Interviewer: What surface of the target does this binder cover?

Designer: A mostly helical face of an EscE/YscE/SsaE family type III secretion needle protein co-chaperone from Oceanospirillales, where nonpolar side chains lie among charged and polar ones. All structures and outcomes here are computed predictions, untested by experiment.

Interviewer: The target sequence is: MADNDFVSLSVTEDRLSTDKDGKHKQQLLAQLNQDLDTVRKKRNSGLAPDEFACADALIDAIDDAIKVVELTWHKHHDNKKTH

The starting design, a 64-residue minibinder with three helices, is: MSEEERERIARNLERAMRILERVAREGPASGRFSEEAVSLVRALGAERFLETLRETLILVRRRP

Each mutant of the binder is compared with the parent, meaning the best design so far. What does R63L do?

Designer: It is predicted to bind more tightly and becomes the parent. Arg63, in the binder's tail, has no stable partner, whereas leucine rests against the target's Leu71. Pairing these nonpolar side chains probably helps, though contacts also shift around the start of binder helix 2.

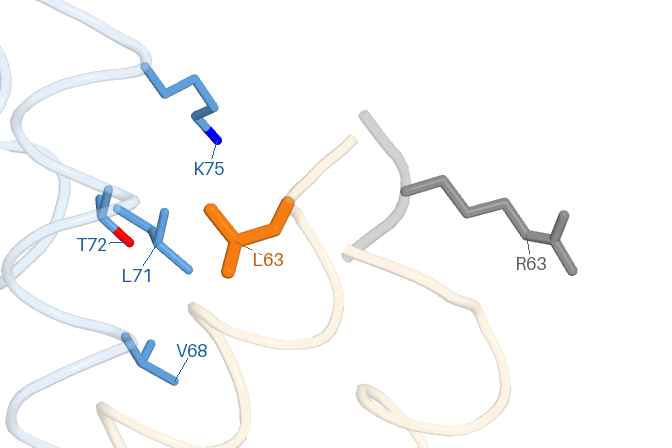
R63L near target Val68, Leu71, Thr72 and Lys75, with the old binder overlaid on the new pose, the old side chain gray, the new one orange and target residues blue. Dashes in these pictures mark polar contacts in a single prediction; the discussion ignores those that don't recur across predictions.

Interviewer: What about L53F+L59F?

Designer: Predicted binding is far weaker, so the parent stays. In binder helix 3, Leu53 only grazes the target's Ala61, while Phe53 meets its Leu58, Ala61 and Ile62. Phe59 keeps target Thr12, Glu13 and Val68 but loses Thr72, and the binder's Ser34 shifts its hydrogen bonds from target Glu51 to Asp50. The rings may be too bulky to seat well, but neither is tried alone.

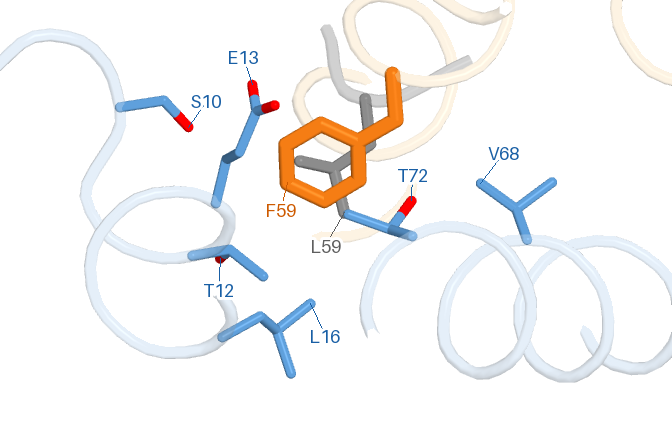
L59F with target Ser10, Thr12, Glu13, Leu16, Val68 and Thr72.

Interviewer: And L44Q?

Designer: This mutant is predicted to bind more weakly and is dropped. Leu44, in binder helix 2, lies against the target's Asp35, Thr38 and Val39, and glutamine retains only Thr38. A polar amide seems a poor replacement for leucine on that patch.

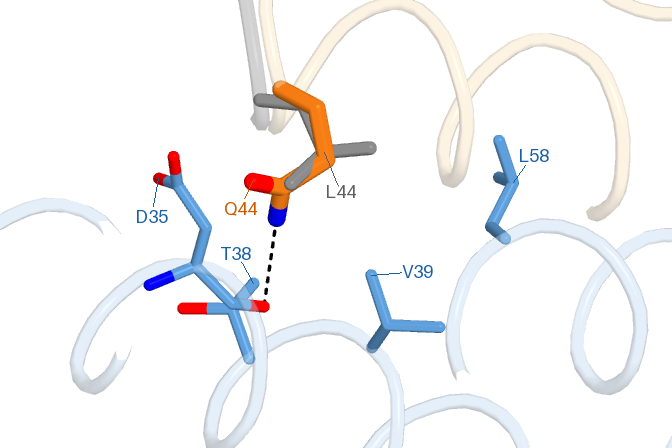
L44Q with target Asp35, Thr38, Val39 and Leu58.

Interviewer: How does R48H+E55Y fare?

Designer: It is expected to bind more weakly, so neither substitution stays. In binder helix 3, Arg48 touches the target's Gln31 and forms a salt bridge with its Asp35; histidine meets target Phe6 instead. The binder's Glu55 hydrogen-bonds to target Ser10 and Thr12, which tyrosine trades for contact with Leu9. Either loss of polar pairing could be responsible.

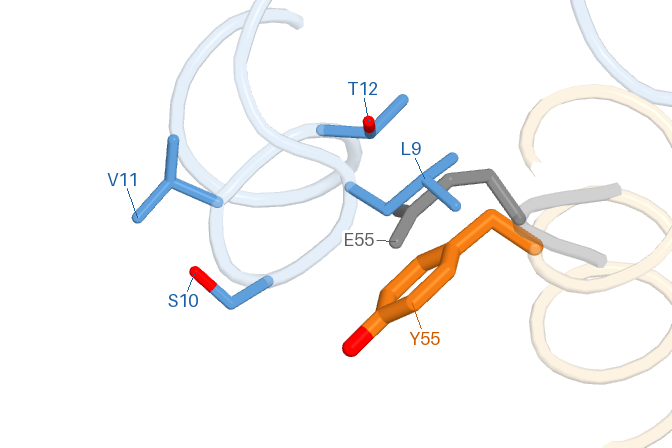
E55Y with target Leu9, Ser10, Val11 and Thr12.

Interviewer: What happens with A37F+R42E?

Designer: The mutant is predicted to bind more tightly, and both helix 2 substitutions enter the parent. The binder's Ala37 touches target Glu51, and phenylalanine extends that contact to Cys54. Binder position 42 has no lasting partner as arginine or glutamate. Extra surface covered by the ring is a plausible cause, but the charge reversal may contribute.

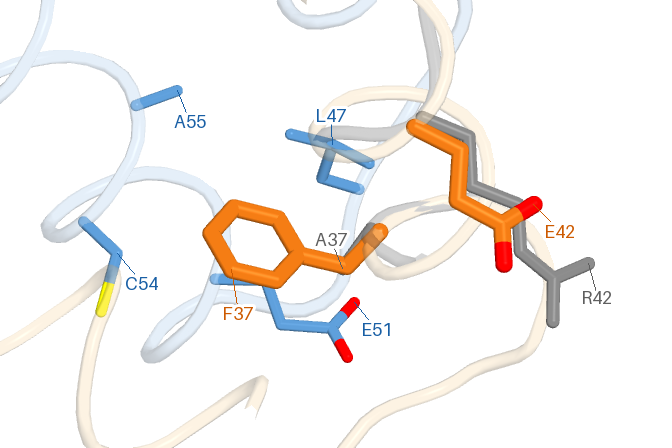
A37F+R42E with target Leu47, Glu51, Cys54 and Ala55.

Interviewer: And L20V+E36S+L59M?

Designer: Modelled binding is tighter, making this the parent. In binder helix 1, Val20 has less contact with target Leu58 than leucine does, while the binder's Ala16 now reaches it. Ser36, like glutamate, only skims target Lys42 and Leu47. Met59 keeps leucine's target partners, Thr12, Glu13, Val68 and Thr72. The binder's Glu5 also gains a salt bridge to target Lys67. A subtle resettling may explain the gain, with no single substitution earning the credit.

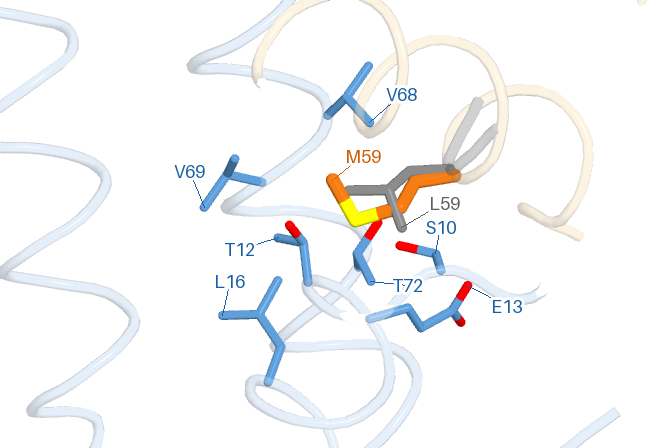
L59M with target Ser10, Thr12, Glu13, Leu16, Val68, Val69 and Thr72.

Interviewer: What does I9R+N12F+E55D give?

Designer: Weaker predicted binding, so the parent stands. In binder helix 1, Arg9 forms a salt bridge with target Asp64 but gives up isoleucine's contact with Val68. Phe12 exchanges asparagine's hydrogen bond to target Asp64 for contact with Asp60. Asp55 still bonds to target Thr12, but loses the bonds to Ser10 and the backbone of Val11 and Thr12, probably because it is shorter than glutamate. These costs cannot be separated.

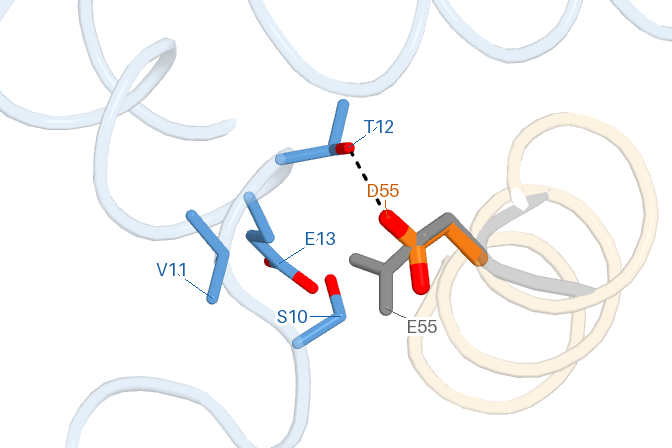
E55D with target Ser10, Val11, Thr12 and Glu13.

Interviewer: What about the reversal, L63R?

Designer: It is predicted to bind more weakly, so leucine stays. In this parent, Leu63 sits against the target's Leu71 and Thr72, and arginine holds neither. Neighbouring binder residues also let go of target Lys75. Single substitutions in both directions now favor leucine here.

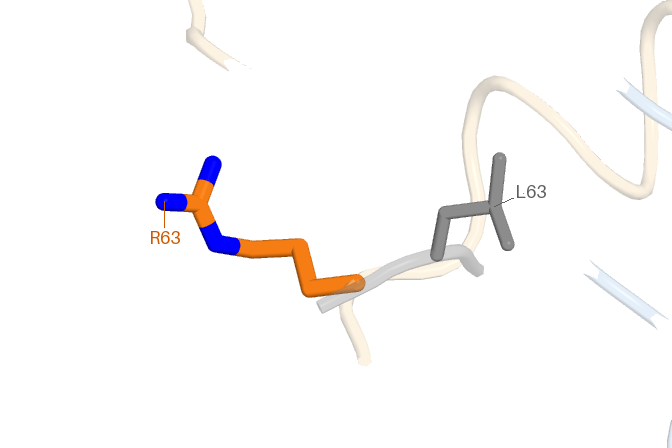
L63R with the old binder overlaid on the new pose and no target residue near enough to draw.

Interviewer: And R62T?

Designer: Predicted binding is about the same, and the parent is kept. At the end of binder helix 3, Arg62 forms a salt bridge with target Glu13. Threonine instead hydrogen-bonds to the target's Glu13 and Lys75, and the backbone bond to Lys75 persists. One polar arrangement apparently stands in for the other.

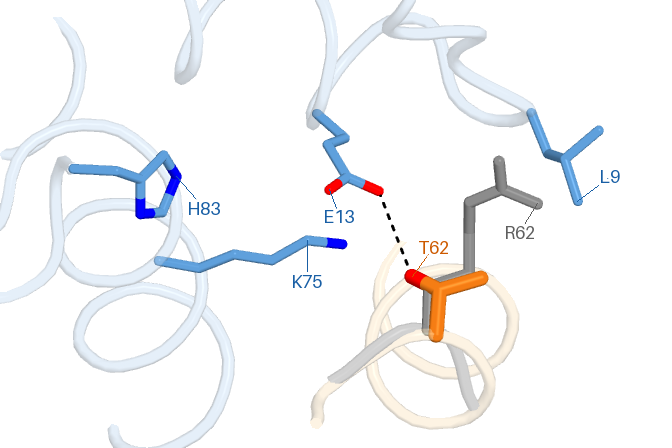
R62T with target Leu9, Glu13, Lys75 and His83.

Interviewer: How does A43S compare?

Designer: It is expected to bind about as tightly as the parent and is not adopted. Alanine and serine at this helix 2 position both just brush the target's Thr38, so the added hydroxyl seems to have little to act on.

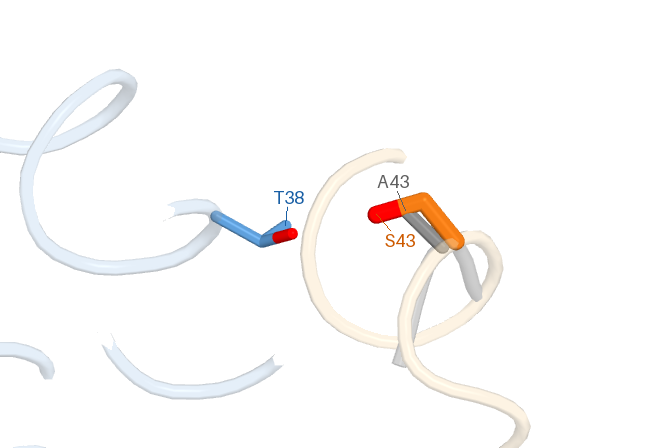
A43S with target Thr38.

Interviewer: What about L13I+I19Y?

Designer: That mutant is predicted to bind more weakly and is set aside. In binder helix 1, Leu13 rests on target Ala61, which isoleucine hardly reaches. Tyr19 keeps Ile19's contact with target Cys54 and adds Ala57, while binder Glu5 loses its salt bridge to target Lys67. Isoleucine's branching may fit position 13 less well, though the tyrosine could also be at fault.

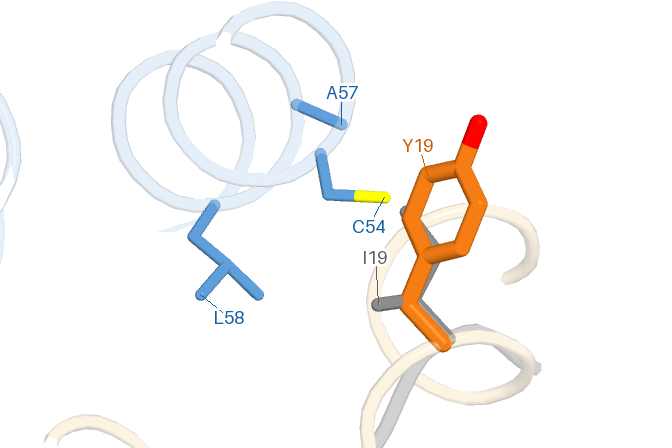
I19Y with target Cys54, Ala57 and Leu58.

Interviewer: And L13M+F37H+L40E?

Designer: Computed binding is far weaker, and the parent remains. Met13 still meets target Ala61, and His37 still meets target Glu51 and Cys54. The clearest change is in binder helix 2, where Leu40 spans the target's Thr38, Val39 and Lys42, and glutamate keeps only Lys42. A charge on that partly nonpolar patch is probably costly, although the other substitutions may share the blame.

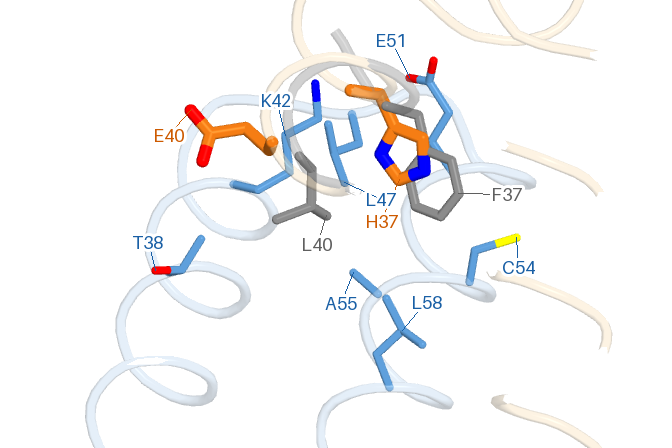
L40E+F37H with target Thr38, Lys42, Leu47, Glu51, Cys54, Ala55 and Leu58.

Interviewer: What comes of L44K+F49D+M59N?

Designer: It is predicted to bind far more weakly, so nothing carries forward. Lys44 gains a salt bridge to target Asp35 but loses Val39. In binder helix 3, Phe49 lies against the target's Asp35 and Ile62, whereas aspartate finds no stable partner. Asn59 abandons methionine's contacts except for a faint one with target Glu13. The new charge pair seemingly cannot repay so much lost hydrophobic packing.

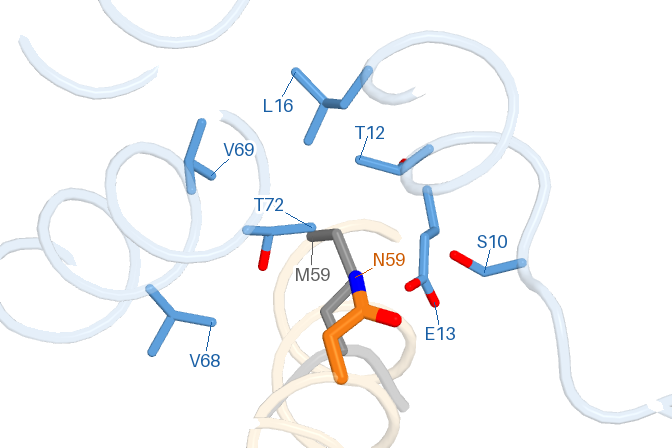
M59N with target Ser10, Thr12, Glu13, Leu16, Val68, Val69 and Thr72.

Interviewer: And S36G+F49I+P64Y?

Designer: The prediction is weaker binding, leaving the parent in place. Binder position 36 has only marginal contact either way, though glycine may loosen helix 2. Ile49 loses target Ile62 and scarcely reaches Asp35. At the binder's tip, Pro64 leans on target Lys75, while tyrosine has no settled contact. Any of these could contribute.

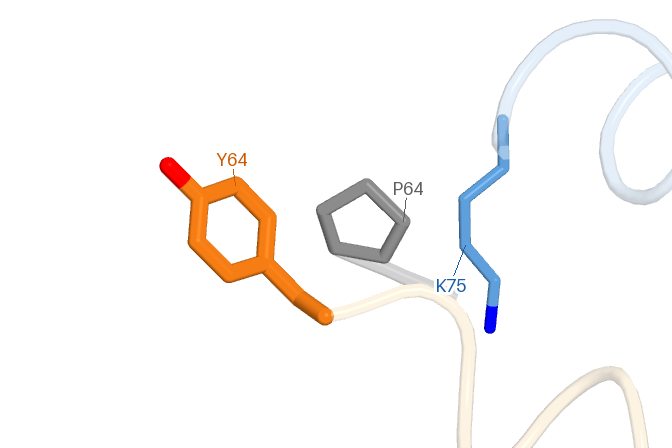
P64Y with target Lys75.

Interviewer: How about R8H+F49I?

Designer: Predicted binding is essentially unchanged, and the parent stays. Arg8, in binder helix 1, forms a salt bridge with target Asp64 but also sits near the positive Lys67; histidine engages neither, perhaps removing attraction and repulsion together. Ile49 again loses target Ile62. Unless the substitutions offset each other, the ring at binder position 49 is dispensable.

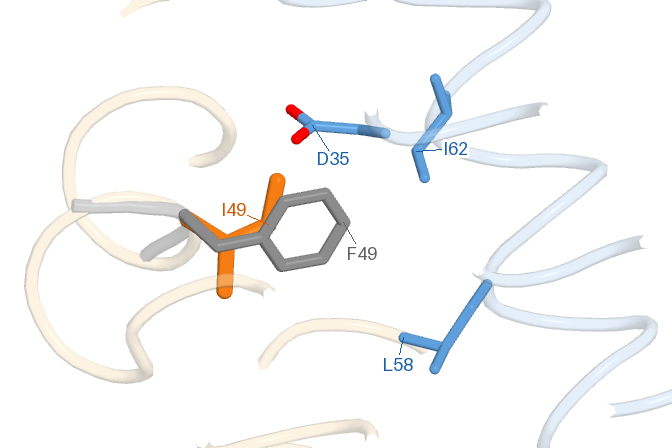
F49I with target Asp35, Leu58 and Ile62.

Interviewer: What does R8E+F49E+R62F do?

Designer: It is predicted to bind more weakly and is not kept. Glu8 loses the salt bridge to target Asp64. Glu49 leaves target Ile62 and puts a negative charge beside Asp35. Phe62 trades the salt bridge to target Glu13 for contact with Asp3, keeping the backbone bond to Lys75. Repulsion and lost charge pairs are both plausible causes.

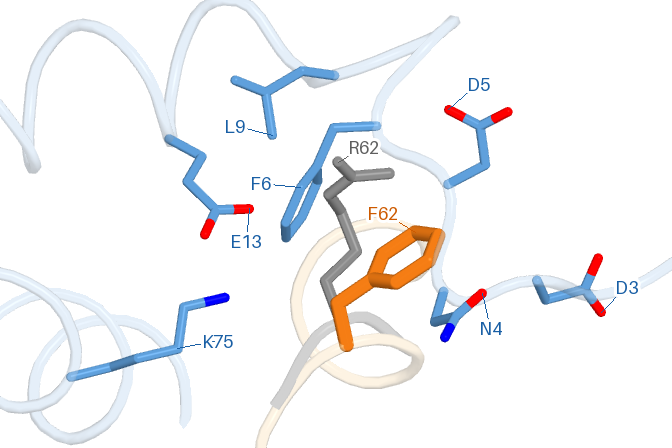
R62F with target Asp3, Asn4, Asp5, Phe6, Leu9, Glu13 and Lys75.

Interviewer: Which design ranks highest overall?

Designer: The one carrying L20V+E36S+A37F+R42E+L59M+R63L, which is predicted to bind far more tightly than the start and has a confidently modelled interface.

Its sequence is: MSEEERERIARNLERAMRIVERVAREGPASGRFSESFVSLVEALGAERFLETLRETLIMVRRLP

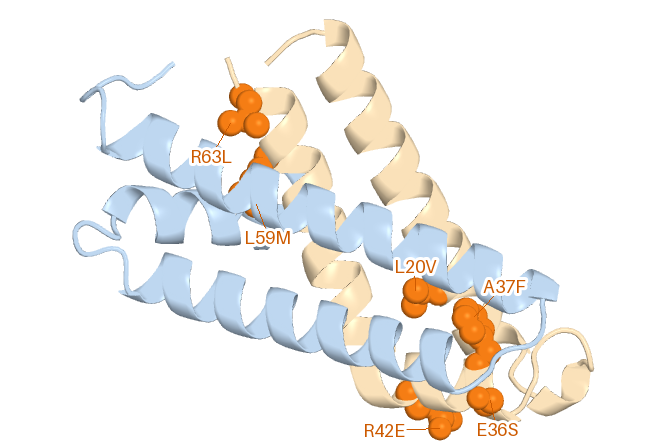
The whole final complex, with the target pale blue, the binder pale orange and side chains that differ from the start as orange spheres.

Interviewer: So what does this target want from a binder?

Designer: The predictions favor nonpolar side chains against its helices. The firmest evidence is for binder Leu63 on target Leu71 and Thr72, and binder Leu44 on target Asp35, Thr38 and Val39. Combined substitutions also suggest keeping the binder's Leu40 and Phe37, methionine or leucine at 59, and a hydrophobic residue at 49. Among polar contacts, they appear to favor a glutamate at 55 that reaches target Ser10 through Thr12, and an arginine at 48 facing target Asp35.

Binder position 43 tolerates serine, and 62 tolerates threonine. The predictions argue against polar or charged replacements at 40, 44, 59 and 63, acids at 49, and phenylalanines at 53 and 59 together, though most of those warnings rest on mutants with several substitutions.